# Mutating a nanobody against a DUF4258 domain-containing protein

Target, a DUF4258 domain-containing protein: MDIEAIRKAIILNCYEISQHAEREWHNDYLMLADLENAVLTGEIIEMYPDDPRGASCLISGKTTDRSPVHIVIGFLPKGWIRFITVYVPDPNKWEPDWKTRIKR

Starting nanobody, numbered sequentially like the target: EVKLVESGGGLVQPGGSLRLSCAASGSTSSLFVMGWYRQTPGKQRDLVADIFSSGRIIYGDSVKGRFTISRDNTKNTVYLQMNSLKPEDTAVYYCYGAAYNKDTYWGQGTQVTVSS

A model of the two together, with the target as the first chain:
């Protein structure tokens, strides 16, 4: 599944939200529109084909007010997706582009 | 406002071929994807094929290698060439399109029946 298929799922409301992801975005004072914007304008930066929760990927995007957010998206049958987790990326672990991990 | 007009459905024998067409009119430049879904009675619509404005194509698993989606940019028309048809391909086939503002558009559907 690629970014265009994920964005299509967002547009068609073909997605599920895990309880973990819902708690994460509430704790970070995010709204669903912020997550949708991040997917619609962001990009896949890592792929996790062997994720025990099923194949997934990491998207780096921005909220509606341009704050960085990372979203783990799981792939479901029939073009559905799942929001697995949501977090604000740690500036000590990510370069200023929010897409490149800081090397040690 | 996009209008989608489908054509090309019908009855065909197993192993046969059929070509569906979907002509789009109106604000078609707003569409980032067009494609086909199909539905059998009592089931949800299943993805058959997508063609994105980027030119990327995605097929449903059950039709890969047998169906080909294409687009004529000069006519704003999307085609579905269906080869090696099987009885399980029997369904109503719907053309659809989606825009970035979350508007979605559906044709009325065209019946494809694969039966001996």
């Amino acid at each position: 599944m690629d970014i265009e298929a994920i964005r299509k799922a967002i547009i068609l409301n073909c997605y599920e939200i895990s309880q973990h992801a819902e708690r994460e975005w509430h704790n970070d004072y995010l709204m669903l529109a912020d997550l949708e914007n991040a997917v619609l304008t962001g990009e896949i930066i890592e792929m996790y084909p062997d994720d025990p929760r099923g194949a997934s990927c990491l998207i780096s995007g921005k909220t509606t007010d341009r704050s960085p957010v990372h979203i783990v998206i799981g792939f479901l049958p029939k073009g559905w997706i799942r929001f697995i987790t949501v977090y604000v990326p740690d500036p000590n672990k990510w370069e200023p582009d929010w897409k490149t991990r800081i090397k040690r | 406002e996009v209008k989608l007009v489908e054509s090309g459905g019908g009855l065909v024998q197993p192993g046969g071929s059929l070509r569906l067409s979907c002509a789009a009119s109106g604000s078609t430049s707003s569409l980032f994807v067009m494609g086909w879904y199909r539905q059998t009675p009592g089931k949800q619509r299943d993805l058959v094929a997508d063609i994105f404005s980027s030119g990327r194509i995605i097929y449903g698993d059950s039709v890969k290698g047998r169906f080909t989606i294409s687009r004529d940019n000069t006519k704003n028309t999307v085609y579905l060439q269906m080869n090696s048809l099987k009885p399980e391909d029997t369904a109503v086939y719907y053309c659809y399109g989606a825009a970035y503002n979350k508007d979605t558009y559906w044709g009325q559907g065209t019946q494809v029946t694969v039966s001996s």

Every structure and binding effect described here was a computational prediction, not a measurement.

## Asp50 to Pro

The binder was altered by mutating Asp50 to Pro, and its predicted grip on the target was greatly loosened. Asp50, in CDR2, had rested against the target's helical Lys8 and formed a salt bridge with it. The variant could not be placed reliably on the target. Proline has no charge to offer a lysine and may also have strained the backbone. The starting sequence remained the working design.

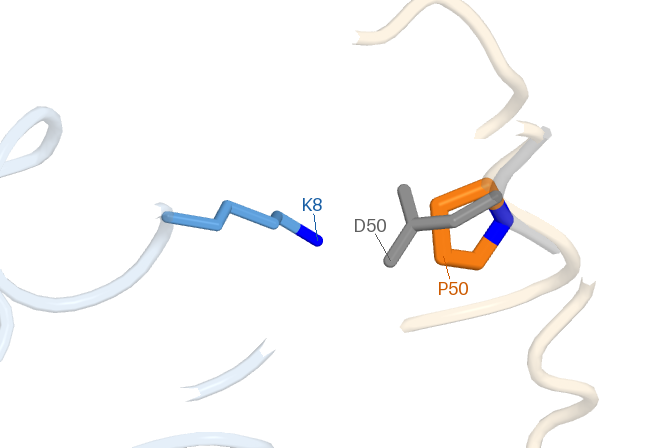
Asp50 to Pro near target Lys8, laid onto the earlier pose, with the old side chain gray, the new one orange and the target blue. Dashes in these pictures mark polar contacts in a single prediction; the discussion ignores those that don't recur across predictions.

## Tyr96 to Arg

Taken on its own, Tyr96 to Arg appeared to strongly disfavor binding in the model. This CDR3 tyrosine had lain against target Lys8 and hydrogen-bonded to it. With arginine, no dependable complex emerged, plausibly because one positive charge now faced another. The mutation was dropped.

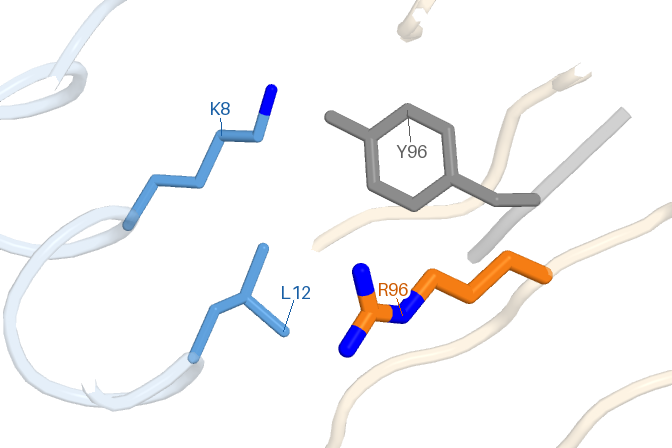
Tyr96 to Arg, with target Lys8 and Leu12.

## Phe32 to Tyr and Phe52 to Tyr

Modeling suggested that, upon mutating both Phe32 and Phe52 to Tyr, the binder gained affinity. In CDR1, Phe32 had contacted target Lys8 and Ile11, whereas Tyr32 lay against Glu4, Arg7 and Ile11 and hydrogen-bonded to the Glu4 backbone. In CDR2, Tyr52 kept the phenylalanine's contacts with target Glu4 and Lys8.

Tyrosine adds a hydroxyl to the aromatic ring, which may suit a helix face that mixes charged and nonpolar groups. Neither mutation was tested alone, and both entered the working design.

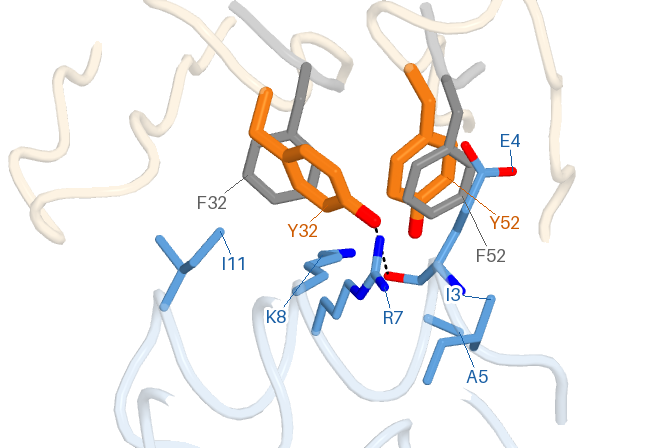
Phe32 to Tyr and Phe52 to Tyr, with target residues including Glu4, Arg7, Lys8 and Ile11.

## Ile57 to Pro, Tyr100 to Leu and Thr104 to Val

The variant combining Ile57 to Pro, Tyr100 to Leu and Thr104 to Val was expected to bind more strongly than the working design. Position 57, in CDR2, had no lasting contact before or after. In CDR3, Tyr100 had leaned on target Leu40, while Leu100 only grazed Arg7, Ile11 and Leu40. Val104 kept the threonine's contact with target Leu12, offering that nonpolar residue a methyl in place of a hydroxyl.

Elsewhere, binder Tyr32 lost its backbone hydrogen bond, Asp46 its salt bridge to target Lys78, and Arg56 its packing against target Glu4. The contacts therefore gave no clear account of the gain. All three mutations were carried forward.

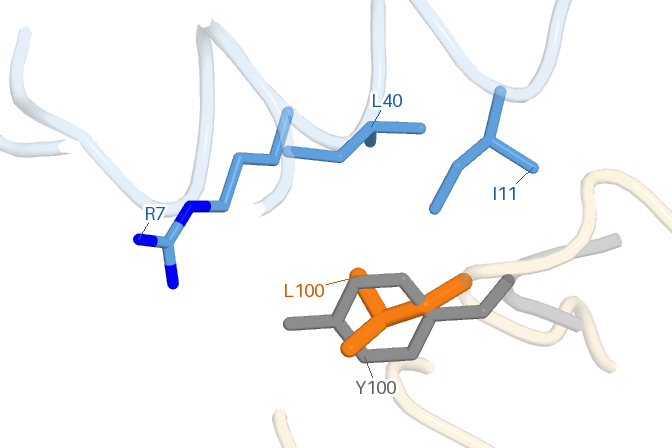
Tyr100 to Leu, with target Arg7, Ile11 and Leu40.

## Tyr52 to Leu and Tyr96 to Trp

Mutating Tyr52 to Leu and Tyr96 to Trp sharply weakened the binder's predicted hold. Tyr52 had covered target Glu4 and Lys8, and Tyr96 had hydrogen-bonded to Lys8. The new binding geometry was uncertain. Leucine lacks the flat ring, and tryptophan is bulkier and lacks the hydroxyl, so either could have been responsible. Neither was kept.

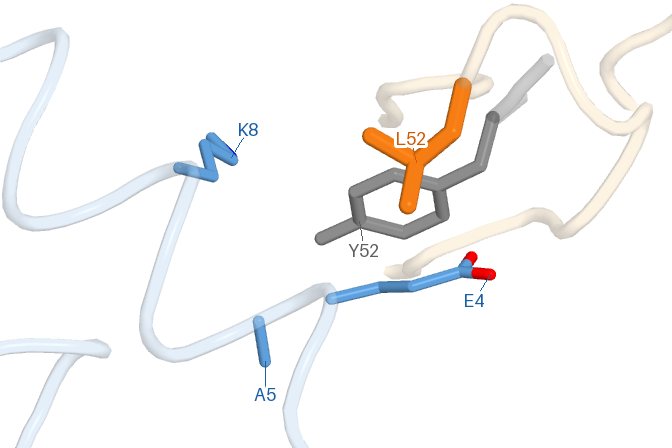
Tyr52 to Leu, with target Glu4, Ala5 and Lys8.

## Arg56 to Gly, Tyr96 to Asn and Ala99 to Asp

Taken together, Arg56 to Gly, Tyr96 to Asn and Ala99 to Asp appeared highly unfavorable for predicted binding. In the working design, CDR2's Arg56 bridged to target Asp2 and Glu4, Tyr96 reached Lys8, and CDR3's Ala99 brushed Ile11. The model found no convincing arrangement for the variant, which was discarded. Glycine could not form the salt bridges, asparagine may have been too short, and aspartate put a charge near a nonpolar residue.

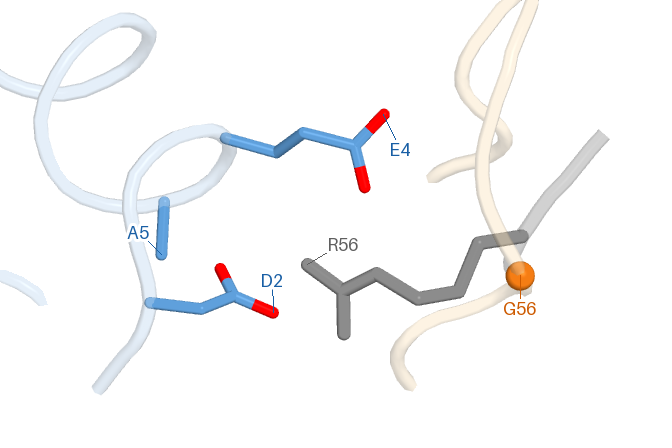
Arg56 to Gly, laid onto the earlier pose, with target Asp2, Glu4 and Ala5.

## Tyr32 to Arg

Modeling suggested that, upon mutating Tyr32 to Arg, the binder lost much of its affinity. The ring had spanned target Glu4, Arg7 and Ile11, and without it the binder had no well-defined placement. Although arginine might pair with Glu4, it would probably be repelled by Arg7 and cover Ile11 poorly. Tyr32 stayed.

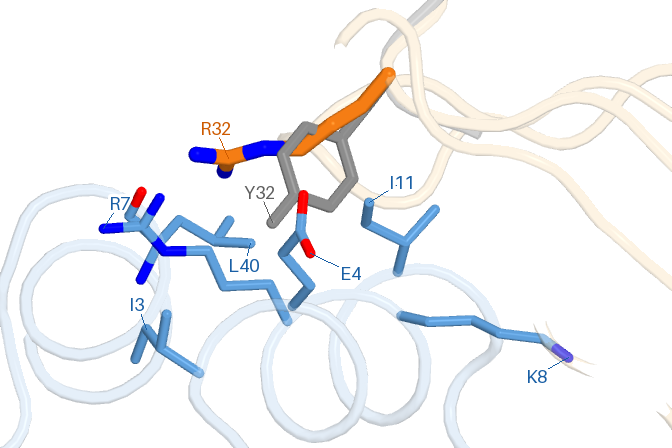
Tyr32 to Arg, laid onto the earlier pose, with target residues including Glu4, Arg7 and Ile11.

## Tyr32 to Lys, Arg56 to Lys and Lys102 to Phe

The variant with Tyr32 to Lys, Arg56 to Lys and Lys102 to Phe was predicted to bind far more weakly than the working design. Lys102, in CDR3, had lain along target Ile11 and Glu36, hydrogen-bonded to Asn13 and the Ile10 backbone, and formed a salt bridge with Glu36. Phenylalanine can make none of those polar bonds.

Lys32 also removed the ring beside target Arg7, while Lys56 kept the charge facing Asp2 and Glu4 but lost arginine's forked tip. No trustworthy complex resulted, the causes could not be separated, and the variant was set aside.

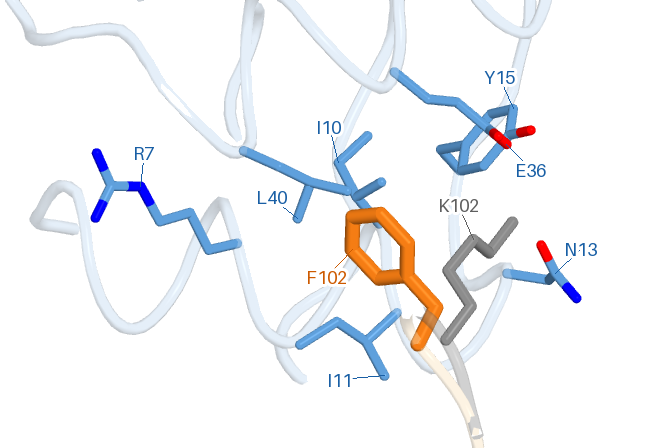
Lys102 to Phe, laid onto the earlier pose, with target residues including Ile10, Ile11, Asn13 and Glu36.

## Ala99 to Met

The binder was altered by mutating Ala99 to Met, and its predicted grip stayed about as it was. Both side chains only skimmed target Ile11, suggesting a peripheral position where extra nonpolar length found little to bury. The working design kept alanine.

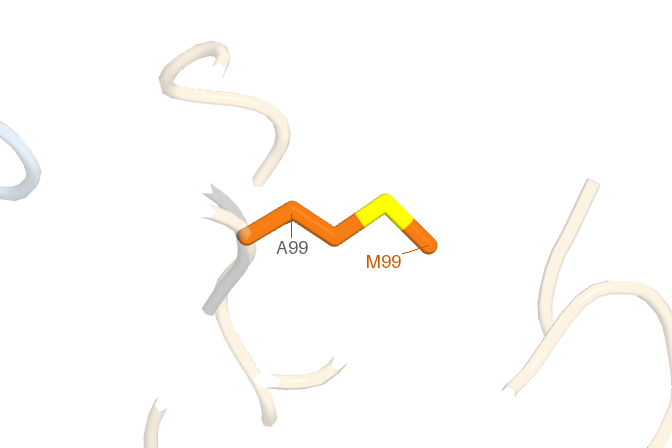
Ala99 to Met, with no target residue near enough to be drawn.

## Tyr32 to Trp, Arg56 to Ser and Ala99 to Ser

As a set, Tyr32 to Trp, Arg56 to Ser and Ala99 to Ser appeared to strongly disfavor binding in the model, which could not settle on a complex. Tryptophan may have been too large for tyrosine's place against target Glu4, Arg7 and Ile11. Ser56 gave up the charge that paired with target Asp2 and Glu4, while Ser99 changed only a marginal contact with Ile11. None was retained.

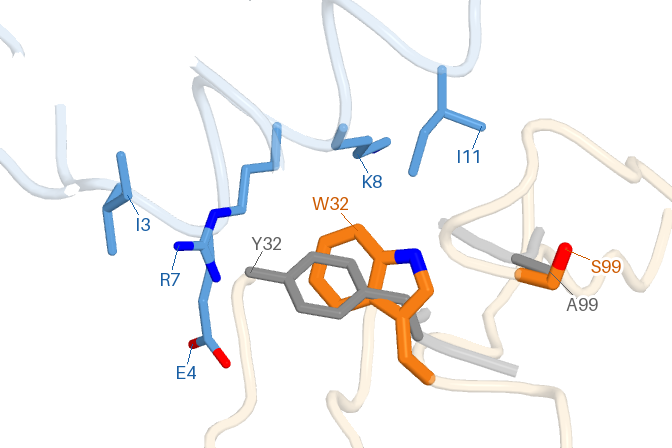
Tyr32 to Trp and Ala99 to Ser, with target residues including Glu4, Arg7 and Ile11.

## Arg56 to Thr and Ala99 to Ile

Modeling suggested that, upon mutating Arg56 to Thr and Ala99 to Ile, the binder lost affinity. Thr56 made only a glancing contact with target Glu4 in place of both salt bridges, and Ile99 remained at the fringe of Ile11. Binder Tyr32 regained its hydrogen bond to the target Glu4 backbone and Tyr96 met target Leu12, but these did not compensate. Since methionine had been tolerated at 99, the missing arginine was the likelier cause. The pair was dropped.

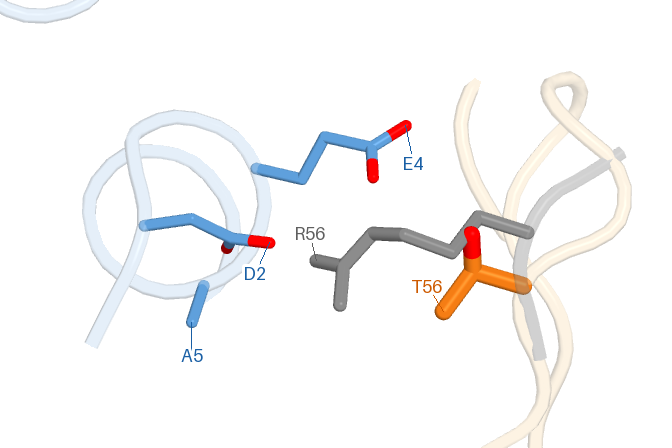
Arg56 to Thr, with target Asp2, Glu4 and Ala5.

## Ser54 to Met

The Ser54 to Met variant was expected to bind much more weakly than the working design. This CDR2 serine had hydrogen-bonded to target Glu4, which methionine hardly reached, and a new contact between binder Tyr96 and target Leu12 did not make up the loss. A small hydroxyl apparently suited the glutamate better than a long nonpolar chain. Serine stayed.

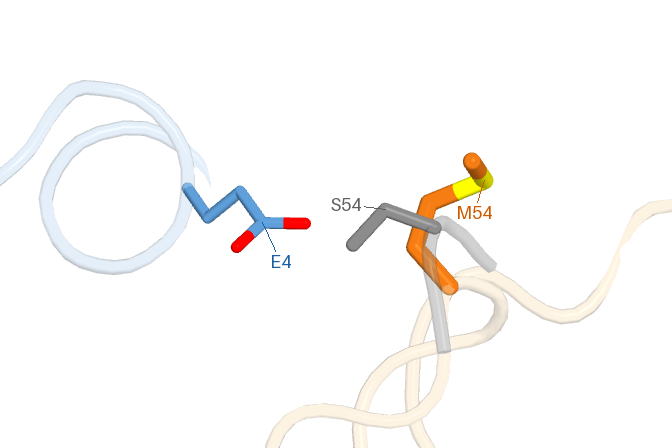
Ser54 to Met, with target Glu4.

## Ile58 to Val

Shortening Ile58 to Val tightened the binder's predicted grip. Neither side chain at this CDR2 position made a persistent contact with the target, so the contacts did not explain the result, although an indirect effect on the loop was possible. Val58 joined the working design.

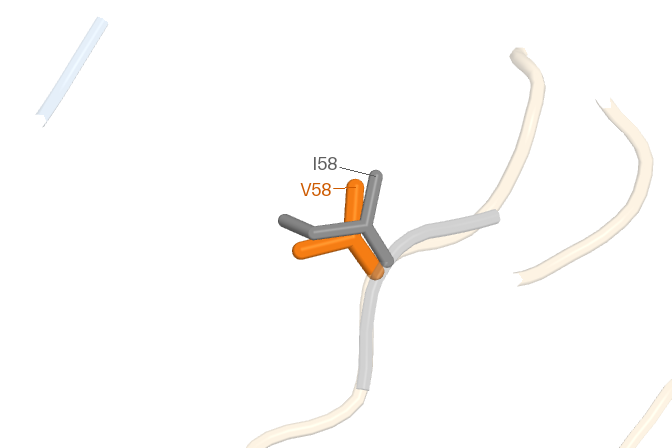
Ile58 to Val, with no target residue near enough to be drawn.

## Tyr52 to Leu, Arg56 to Tyr and Ala98 to Phe

In combination, Tyr52 to Leu, Arg56 to Tyr and Ala98 to Phe appeared very unfavorable for predicted binding, leaving the binder's position in doubt. Target Glu4 lost the ring at binder position 52, and both it and Asp2 lost their positive partner at 56. CDR3's Ala98 had lightly touched target Ile11 and Leu12, where phenylalanine may not have fitted. The working design was unchanged.

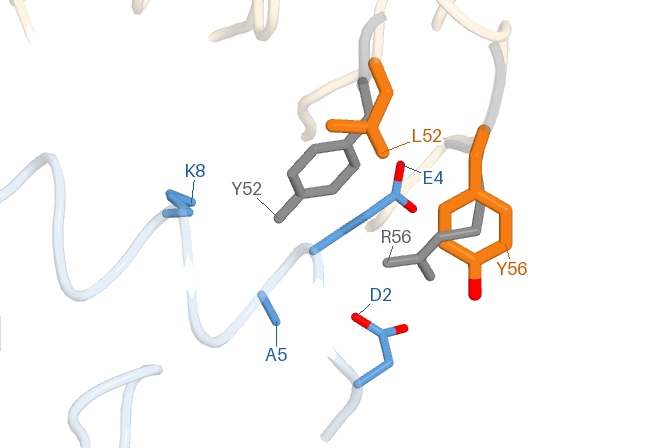
Arg56 to Tyr and Tyr52 to Leu, laid onto the earlier pose, with target Asp2, Glu4, Ala5 and Lys8.

## Asp50 to Glu, Tyr52 to Phe and Asp103 to Asn

Modeling suggested that, upon mutating Asp50 to Glu, Tyr52 to Phe and Asp103 to Asn, the binder lost affinity. Glu50 preserved the contact and salt bridge with target Lys8. Phe52 touched target Glu4 and Lys8, where Tyr52 had by then touched only Glu4. Position 103, in CDR3, had no stable contact in either form. The contacts left this decline unexplained, and the mutations were not adopted.

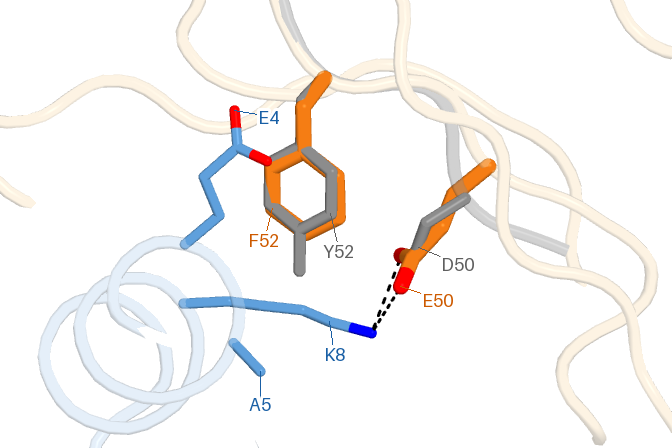
Tyr52 to Phe and Asp50 to Glu, with target Glu4, Ala5 and Lys8.

## Tyr32 to Arg and Ala99 to Asn

The variant with Tyr32 to Arg and Ala99 to Asn was predicted to bind far more weakly than the working design, and its docking was unreliable. Arginine again displaced the ring from target Glu4, Arg7 and Ile11. It had caused a similar loss alone, so little could be inferred about Asn99 at the edge of Ile11. Both were discarded.

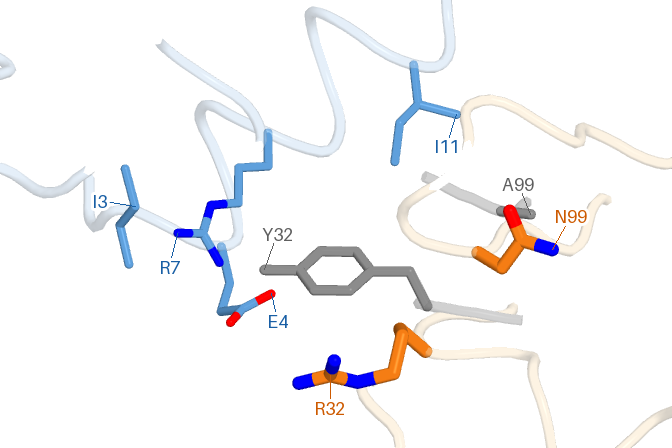
Tyr32 to Arg and Ala99 to Asn, with target Ile3, Glu4, Arg7 and Ile11.

## The resulting design and what the target favored

The best design carried Phe32 to Tyr, Phe52 to Tyr, Ile57 to Pro, Ile58 to Val, Tyr100 to Leu and Thr104 to Val. It was predicted to bind far better than the start, with moderate confidence in the interface.

Final sequence: EVKLVESGGGLVQPGGSLRLSCAASGSTSSLYVMGWYRQTPGKQRDLVADIYSSGRPVYGDSVKGRFTISRDNTKNTVYLQMNSLKPEDTAVYYCYGAALNKDVYWGQGTQVTVSS

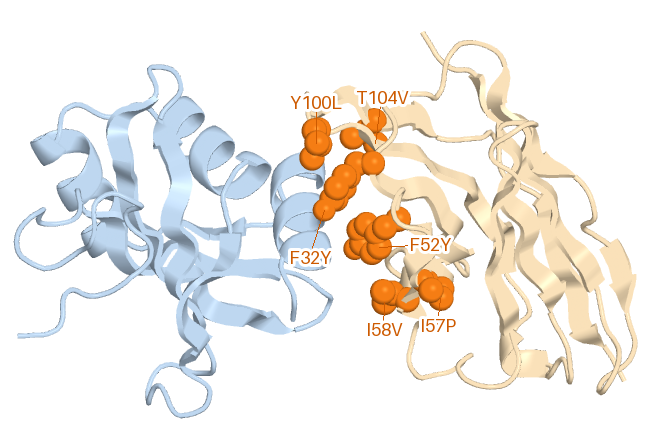
The final complex, with the target pale blue, the binder pale orange and the side chains that differ from the start as orange spheres.

The predictions favored a binder that met the target's helical residues from Glu4 to Leu12 with complementary chemistry. Target Lys8 was served by an acid at binder position 50, preferably aspartate, and a hydrogen bond from framework Tyr37. Tyrosine was also favored at 96, although its Lys8 contact did not persist in the final model. Target Asp2 and Glu4 favored arginine at 56, and Glu4 also took a small hydroxyl at 54 and a ring at 52.

Tyr32 covered target Glu4, Arg7 and Ile11, and Val104 gave target Leu12 a nonpolar partner. Lys102 linked target Ile10, Ile11, Asn13 and Glu36, though its importance was never tested alone.

The predictions argued most directly against arginine at 32 or 96, near the target's own positive charges, and against proline at 50 or methionine at 54. Every variant replacing Arg56 also fared worse, always alongside other mutations, while extra bulk at 99 brought no predicted benefit.